Side-chain swaps in a minibinder against an ActC domain protein

The target is an ActC domain protein from Alphaproteobacteria, and the sequence used here may represent just one domain of it. The binding site spans a helix and neighbouring strands and loops, where an exposed tyrosine and methionine lie among charged residues.

Target sequence: MDLNYRRLGTQDVAAWRALMLEGTRDFPLGFLQSAAEVQALSGERCREILGYGALRGVFRQDALLGLCGYRPQMFARMAHRVELGPFYVTRKAQGTGVADRMMAGAIAEARSEGRSLVELYVDAENHRAIAFYQRHGFRLLARLPDCVRIDGGARVDLFYRLDLSPRDGA

Starting binder, 79 residues: EVAMDIARDYTLLSLLFLGREDGNNIFEIRIERKDGRVFTATAAVDPGGEVVRVEFSDAEPDEELIQVVKYVIYNAYYR

Predicted structure:
Amino acid sequence: MDLNYRRLGTQDVAAWRALMLEGTRDFPLGFLQSAAEVQALSGERCREILGYGALRGVFRQDALLGLCGYRPQMFARMAHRVELGPFYVTRKAQGTGVADRMMAGAIAEARSEGRSLVELYVDAENHRAIAFYQRHGFRLLARLPDCVRIDGGARVDLFYRLDLSPRDGA
Amino acid sequence: EVAMDIARDYTLLSLLFLGREDGNNIFEIRIERKDGRVFTATAAVDPGGEVVRVEFSDAEPDEELIQVVKYVIYNAYYR
């Protein structure tokens, strides 16, 4: 029952890779990487990627149910910003609150680090994800035509931002 | 504990594309560690986005600095 949000480490390679393969195969619009690119990752490369500490997961006990990239911007003038992505919940756990827990964890982490902006990209046809981000207060900042290509077809990416700053209510 | 928090411990000062060499993209990376020390590295990145070589201009490489440079490239290549 309890959902645990935590950083993924090298001990999580198998679960992370399996979930990435599921997501890229079943929901390719949610990922910049293709299923073939994920399949080609060696175990050593997977451990290296997880060793960067830029990935988060939501677990029920030992089962990884959701994954999210969490990457604060590294230039000093951009240090208030953190980018999320990919953001994926396993099919069998969709609609059960896992995505909400993962987003709450990422937002709480960003606040604890003094970040004021949470940002992400989402394919314009990914209507479920867009609705989810809007419910969490993300606002559309930009439409990016021909930003991503899948099978030679141009895709439109949307750039969304959540402002964590306490501001006067409008 | 062993998990490094690169964005907390390092600041990126520059990331410059220098050109291509032997099928690899060549970058210069400058980073500042939280103690104020600055490091300059050259990274060779293969067509798949994997760093295949890192060289530091004024320091012997250690695993942490190499991992930071690799993360900078990973972050630039993936979202």

At the start, the binder's second helix lies against target Y52 and M74, its first strand runs beside the target's M74–A76 loop, and its first helix reaches target R7. Each step applies one or more swaps to the parent, the best design so far. All structures and outcomes below are predictions of a structural model, plausible but untested by experiment.

1. E21K, compared with the parent, is predicted to preserve affinity for the target. Neither glutamate nor lysine makes a lasting target contact from this position on the binder's first strand, which probably explains why the charge reversal matters so little. The starting design remains the parent.

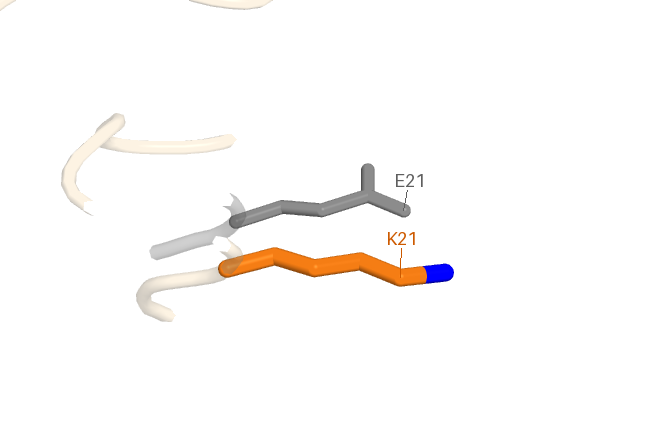
Binder swap E21K, with the old side chain in gray and the new in orange; target residues, blue in other close-ups, are too distant to be drawn. Dashes in these pictures mark polar contacts in a single prediction; some don't hold up in repeat predictions, and the text doesn't count them.

2. With I6F/L12M/Y71F present, the binder's hold on the target is expected to loosen greatly. All three original residues rest against target M74, while binder Y71 also meets target Y52 and A54. The replacements are all hydrophobic, yet the variant cannot be placed reliably on the target. Shape may therefore matter here, although no single swap can be blamed.

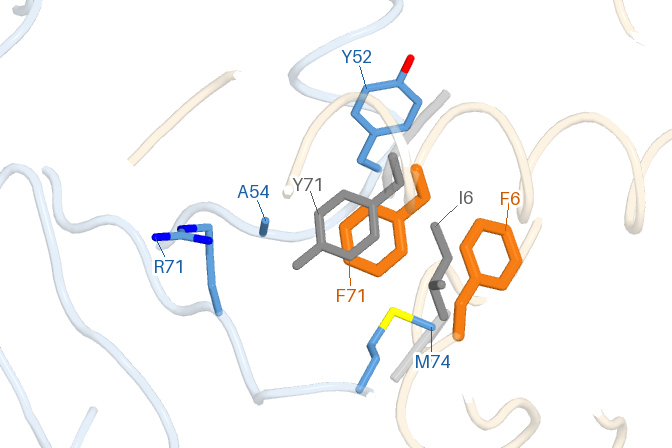
Binder swaps Y71F and I6F beside target Y52, A54, R71 and M74.

3. In a phrase, the prediction for L12M/Y71F/V72S is much worse. Binder V72, on the second helix, joins L12 and Y71 around target M74, and a small polar serine would cover that methionine poorly. No dependable bound arrangement emerges, but the two swaps shared with step 2 could equally be responsible.

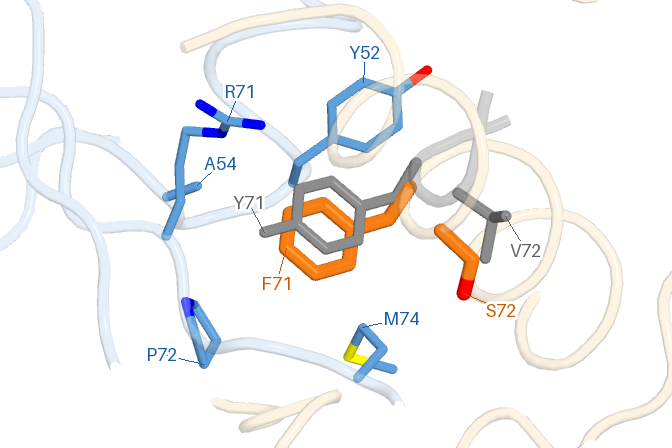
Binder swaps Y71F and V72S near target Y52, A54, P72 and M74.

4. Summary for A3L: a predicted setback. Alanine on the first helix only grazes target R7, whereas leucine lies against target Y52. The helix's contacts shift: binder V2 meets target R7 and G53, and binder M4 forms a backbone hydrogen bond with target Y52. Meanwhile, binder I6 and A7 leave target M74 and P72, losses that the gains apparently do not repay.

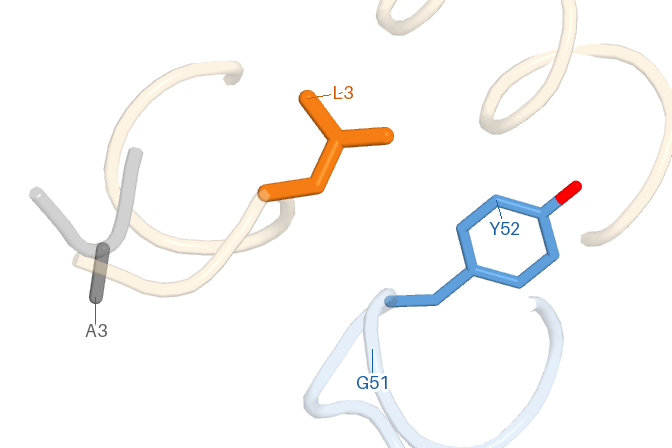
A3L beside target G51 and Y52, with the old binder superimposed on the new pose.

5. D5Y, relative to the parent, is predicted to reduce affinity. The first-helix aspartate forms a salt bridge with target R7, despite lying near the like-charged target E113. Tyrosine finds no stable partner, and binder I6 and Q67 also lose their contacts. The salt bridge seems to be worth more than relief from the nearby repulsion.

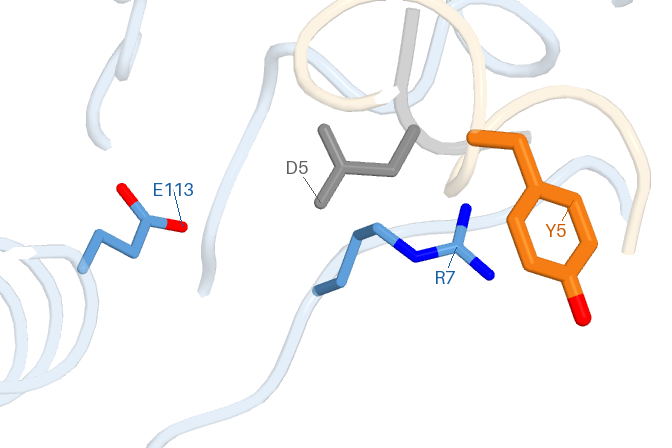
Binder swap D5Y with target R7 and E113.

6. With A3E in place, the binder's modelled grip stays about the same. Glutamate, like the alanine before it, only brushes target R7. The opposite charges form no salt bridge, which may be why nothing is gained, and the swap is not kept.

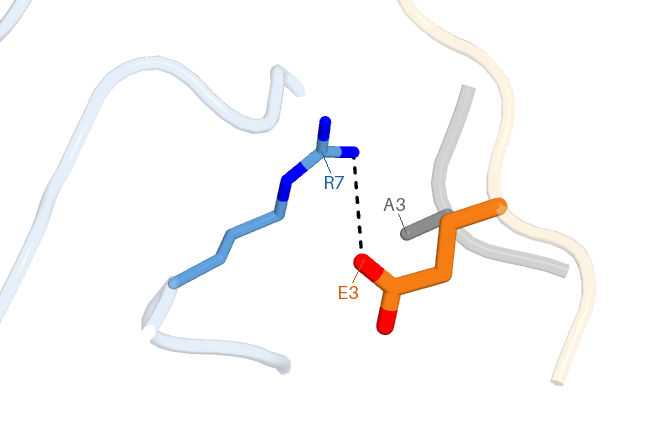
Binder swap A3E near target R7.

7. Put briefly, the computed verdict on K70L is far worse. This second-helix lysine lies against target E48 and Y52 and forms a salt bridge with the glutamate. Leucine offers hydrocarbon without the charge or reach, and the variant has no well-defined position on the target. The charge pair probably helps to locate the helix.

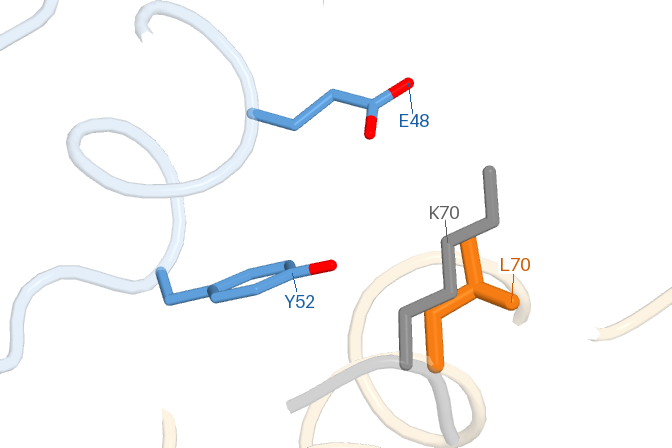
Binder swap K70L beside target E48 and Y52.

8. Summary for R8A/T11R/K70Y: a large predicted setback. In the parent, binder R8 has no persistent contact, binder T11 rests on target A76, and binder K70 pairs with target E48. The variant's placement is uncertain. Losing the lysine's charge would fit step 7, though the other swaps may contribute.

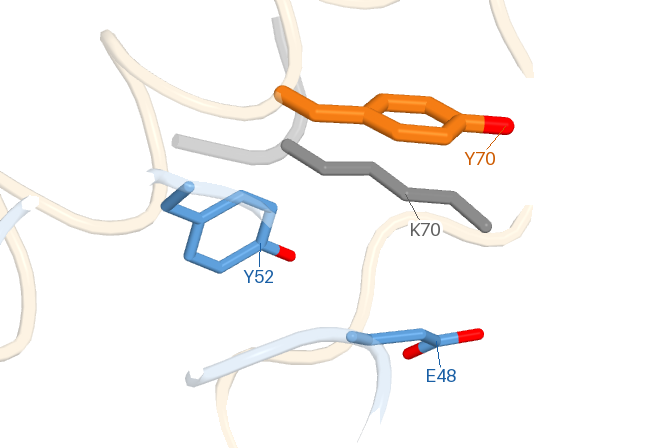
Binder swap K70Y with target E48 and Y52.

9. I6W, set against the parent, is predicted to lower affinity. Isoleucine on the first helix sits against target M74, but tryptophan only skims that residue and target Y52. Binder Q67 loses its contacts with target G51 and Y52, although binder N75 now leans on target R71. The large ring appears to fit this space poorly.

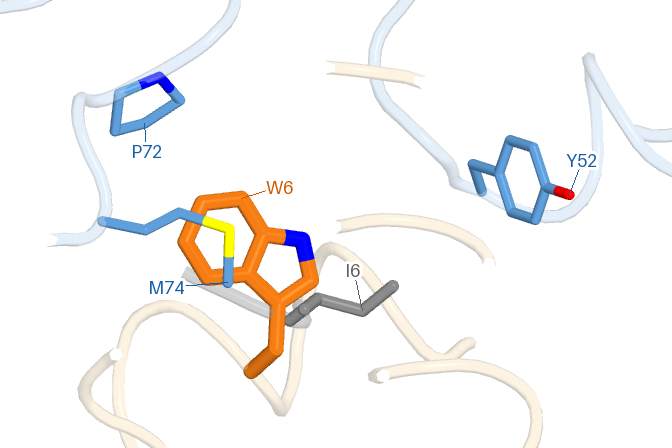
Binder swap I6W among target Y52, P72 and M74.

10. Once L12W is introduced, the binder's hold is expected to weaken sharply. This first-strand leucine nestles against target M74 and F75 while its backbone hydrogen-bonds to that of the methionine. With tryptophan, no reliable complex is obtained. Its bulk plausibly keeps the two backbones from pairing.

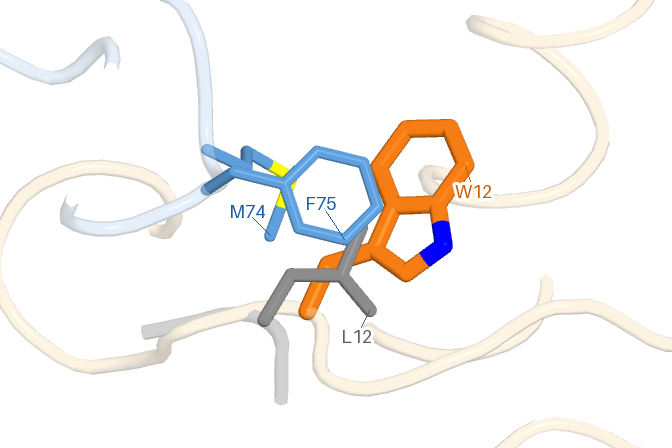
Binder swap L12W beside target M74 and F75.

11. In a word, the prediction for E50G is worse. The glutamate sits in a binder loop near the like-charged target E48, and glycine removes that apparent repulsion without making a contact of its own. The contacts do not explain the result, though added loop flexibility is one possibility.

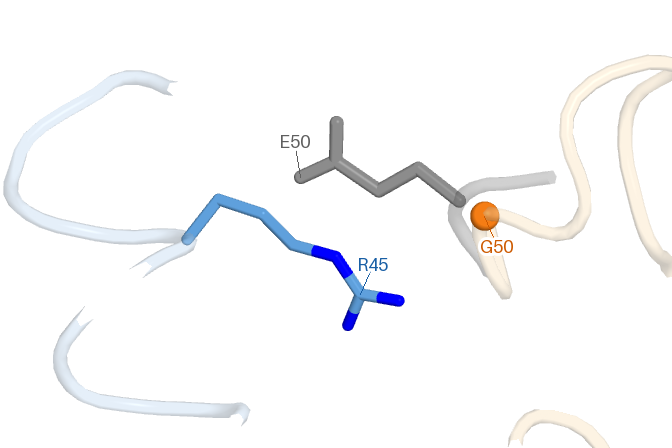
Binder swap E50G near target R45.

12. Summary for L12I/E50Y/K70I: a severe computed setback. The swaps change the branching of the side chain facing target M74 and F75, and remove both the acid near target E48 and the lysine paired with it. The new contacts cannot be assigned with confidence. Each position has already suffered from a single swap, so the cost may be shared.

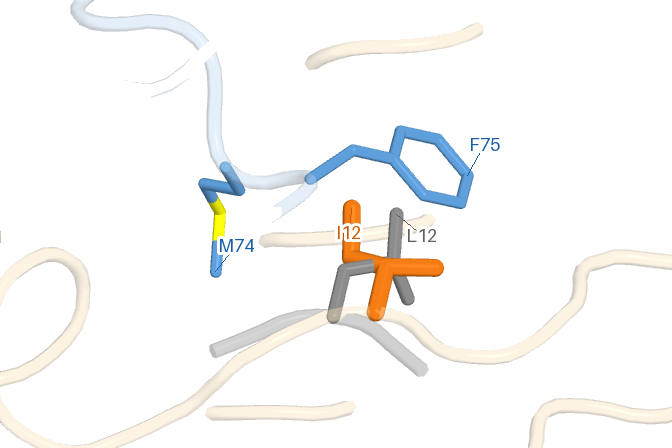
Binder swap L12I with target M74 and F75.

13. D5P, compared with the parent, is predicted to weaken binding. The salt bridge to target R7 dwindles to a glancing touch. Binder I6 and A7 lose their packing and binder Q67 its hydrogen bond, while binder N75 settles against target R71. As with D5Y, the missing charge is a likely cause, and proline may also distort the first helix.

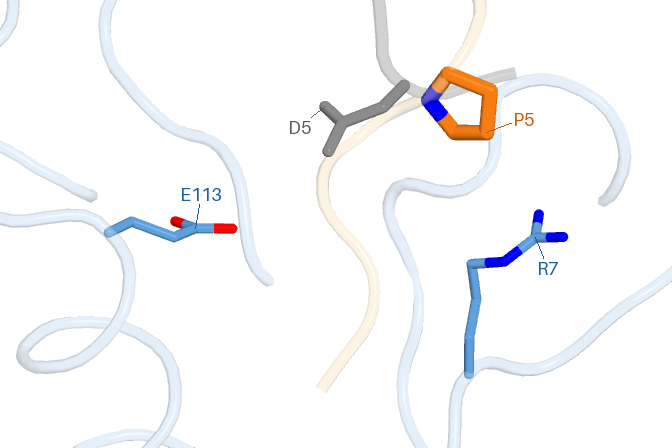
Binder swap D5P near target R7 and E113.

14. With I6V/L12V/E50D present, the binder's hold is expected to loosen. Each side chain loses one carbon: the first two originally touch target M74, and the third retains the negative charge that lay near target E48. Thinner packing around the methionine could be responsible, but the swaps are not separated and the bound geometry is uncertain.

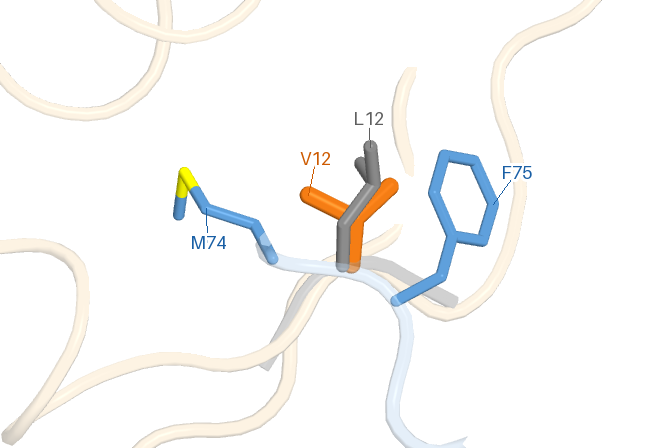
Binder swap L12V beside target M74 and F75.

15. In short, Y10V/Y71I/R79M is predicted to be much worse. Binder Y10 scarcely reaches target M74, but binder Y71 spans target Y52, A54 and M74. The binder's terminal R79 lies on target L32 and Y121 and forms a salt bridge with target E83. The variant finds no convincing placement, perhaps through losing the bridging ring, the charge or both. The parent is still the starting design.

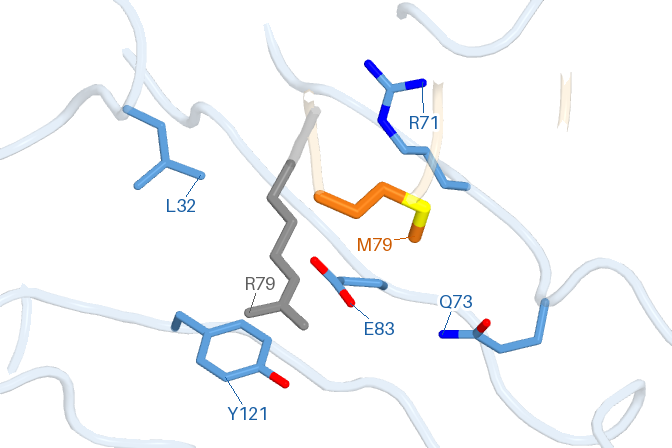
Binder swap R79M among target L32, R71, Q73, E83 and Y121.

16. Summary for M4Q: a predicted improvement. Methionine on the first helix only grazes target R7, Y52 and G53. Glutamine hydrogen-bonds to target R7, R56 and the backbone of target Y70, and rests on target G53. The backbones of binder A3 and Q4 both bond to that of target Y52. As in step 4, binder V2 gains contacts while I6 and A7 lose theirs, so the different outcome plausibly comes from the amide, which can both donate and accept hydrogen bonds. This variant becomes the parent.

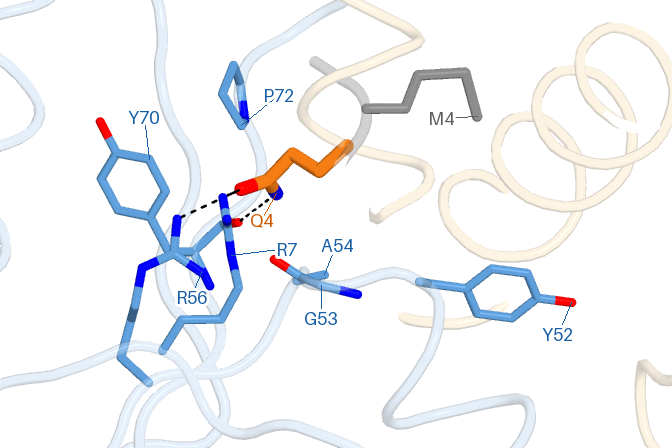
M4Q among target R7, Y52, G53, R56 and Y70, with the old binder superimposed on the new pose.

17. T11N/N75L/Y78S, compared with the new parent, is predicted to enhance affinity. On the second helix, leucine keeps the asparagine's packing against target R71 and adds target M74. Binder Y78 gives up its contact with target Q33 and its hydrogen bonds to target R45 and R71, leaving serine resting on the latter. Binder N11 only brushes target M74 and A76, where threonine lay against the alanine. Extra hydrophobic cover for the methionine is a reasonable explanation, but no variant isolates it. All three swaps are kept.

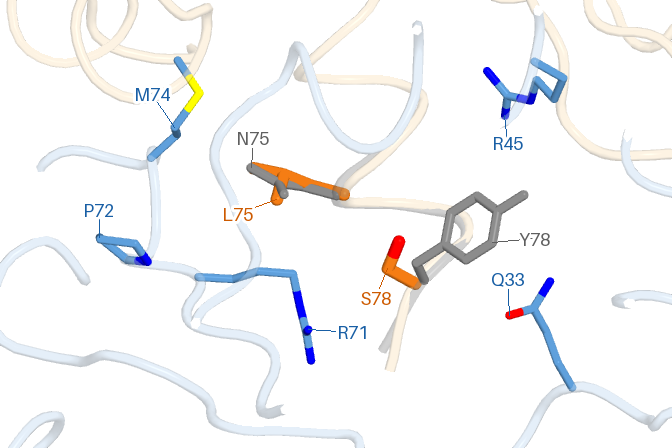
Binder swaps Y78S and N75L with target Q33, R45, R71 and M74.

The best design is that of step 17, which carries M4Q/T11N/N75L/Y78S. It is predicted to be far better than the starting binder, and its interface is modelled with confidence.

Final sequence: EVAQDIARDYNLLSLLFLGREDGNNIFEIRIERKDGRVFTATAAVDPGGEVVRVEFSDAEPDEELIQVVKYVIYLAYSR

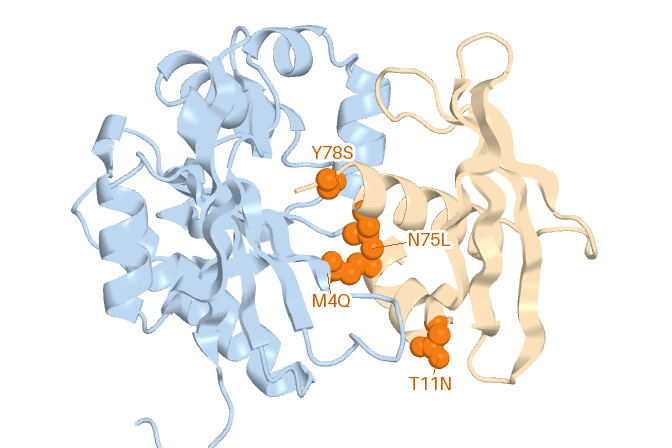
The final complex, with the target in pale blue, the binder in pale orange and side chains that differ from the start as orange spheres.

The predictions favor a binder that packs closely around target Y52 and M74. In the best design, binder Y71 bridges the two, binder Y74 covers target I49 and Y52, and binder A7, L12, V72 and L75 surround the methionine. Leucine is preferred at binder position 12, where the backbone also pairs with the target, while L75 is supported only together with N11 and S78.

Around this centre, the predictions favor matched polar groups: a glutamine at binder position 4 for target R56 and the Y70 backbone, an aspartate at 5 for target R7, and a lysine at 70 for target E48. Binder R79, never changed alone, ends up paired with target D157. The predictions argue against tryptophan at binder positions 6 and 12, leucine at 3, glycine at 50, and removal of the charge at 5 or 70.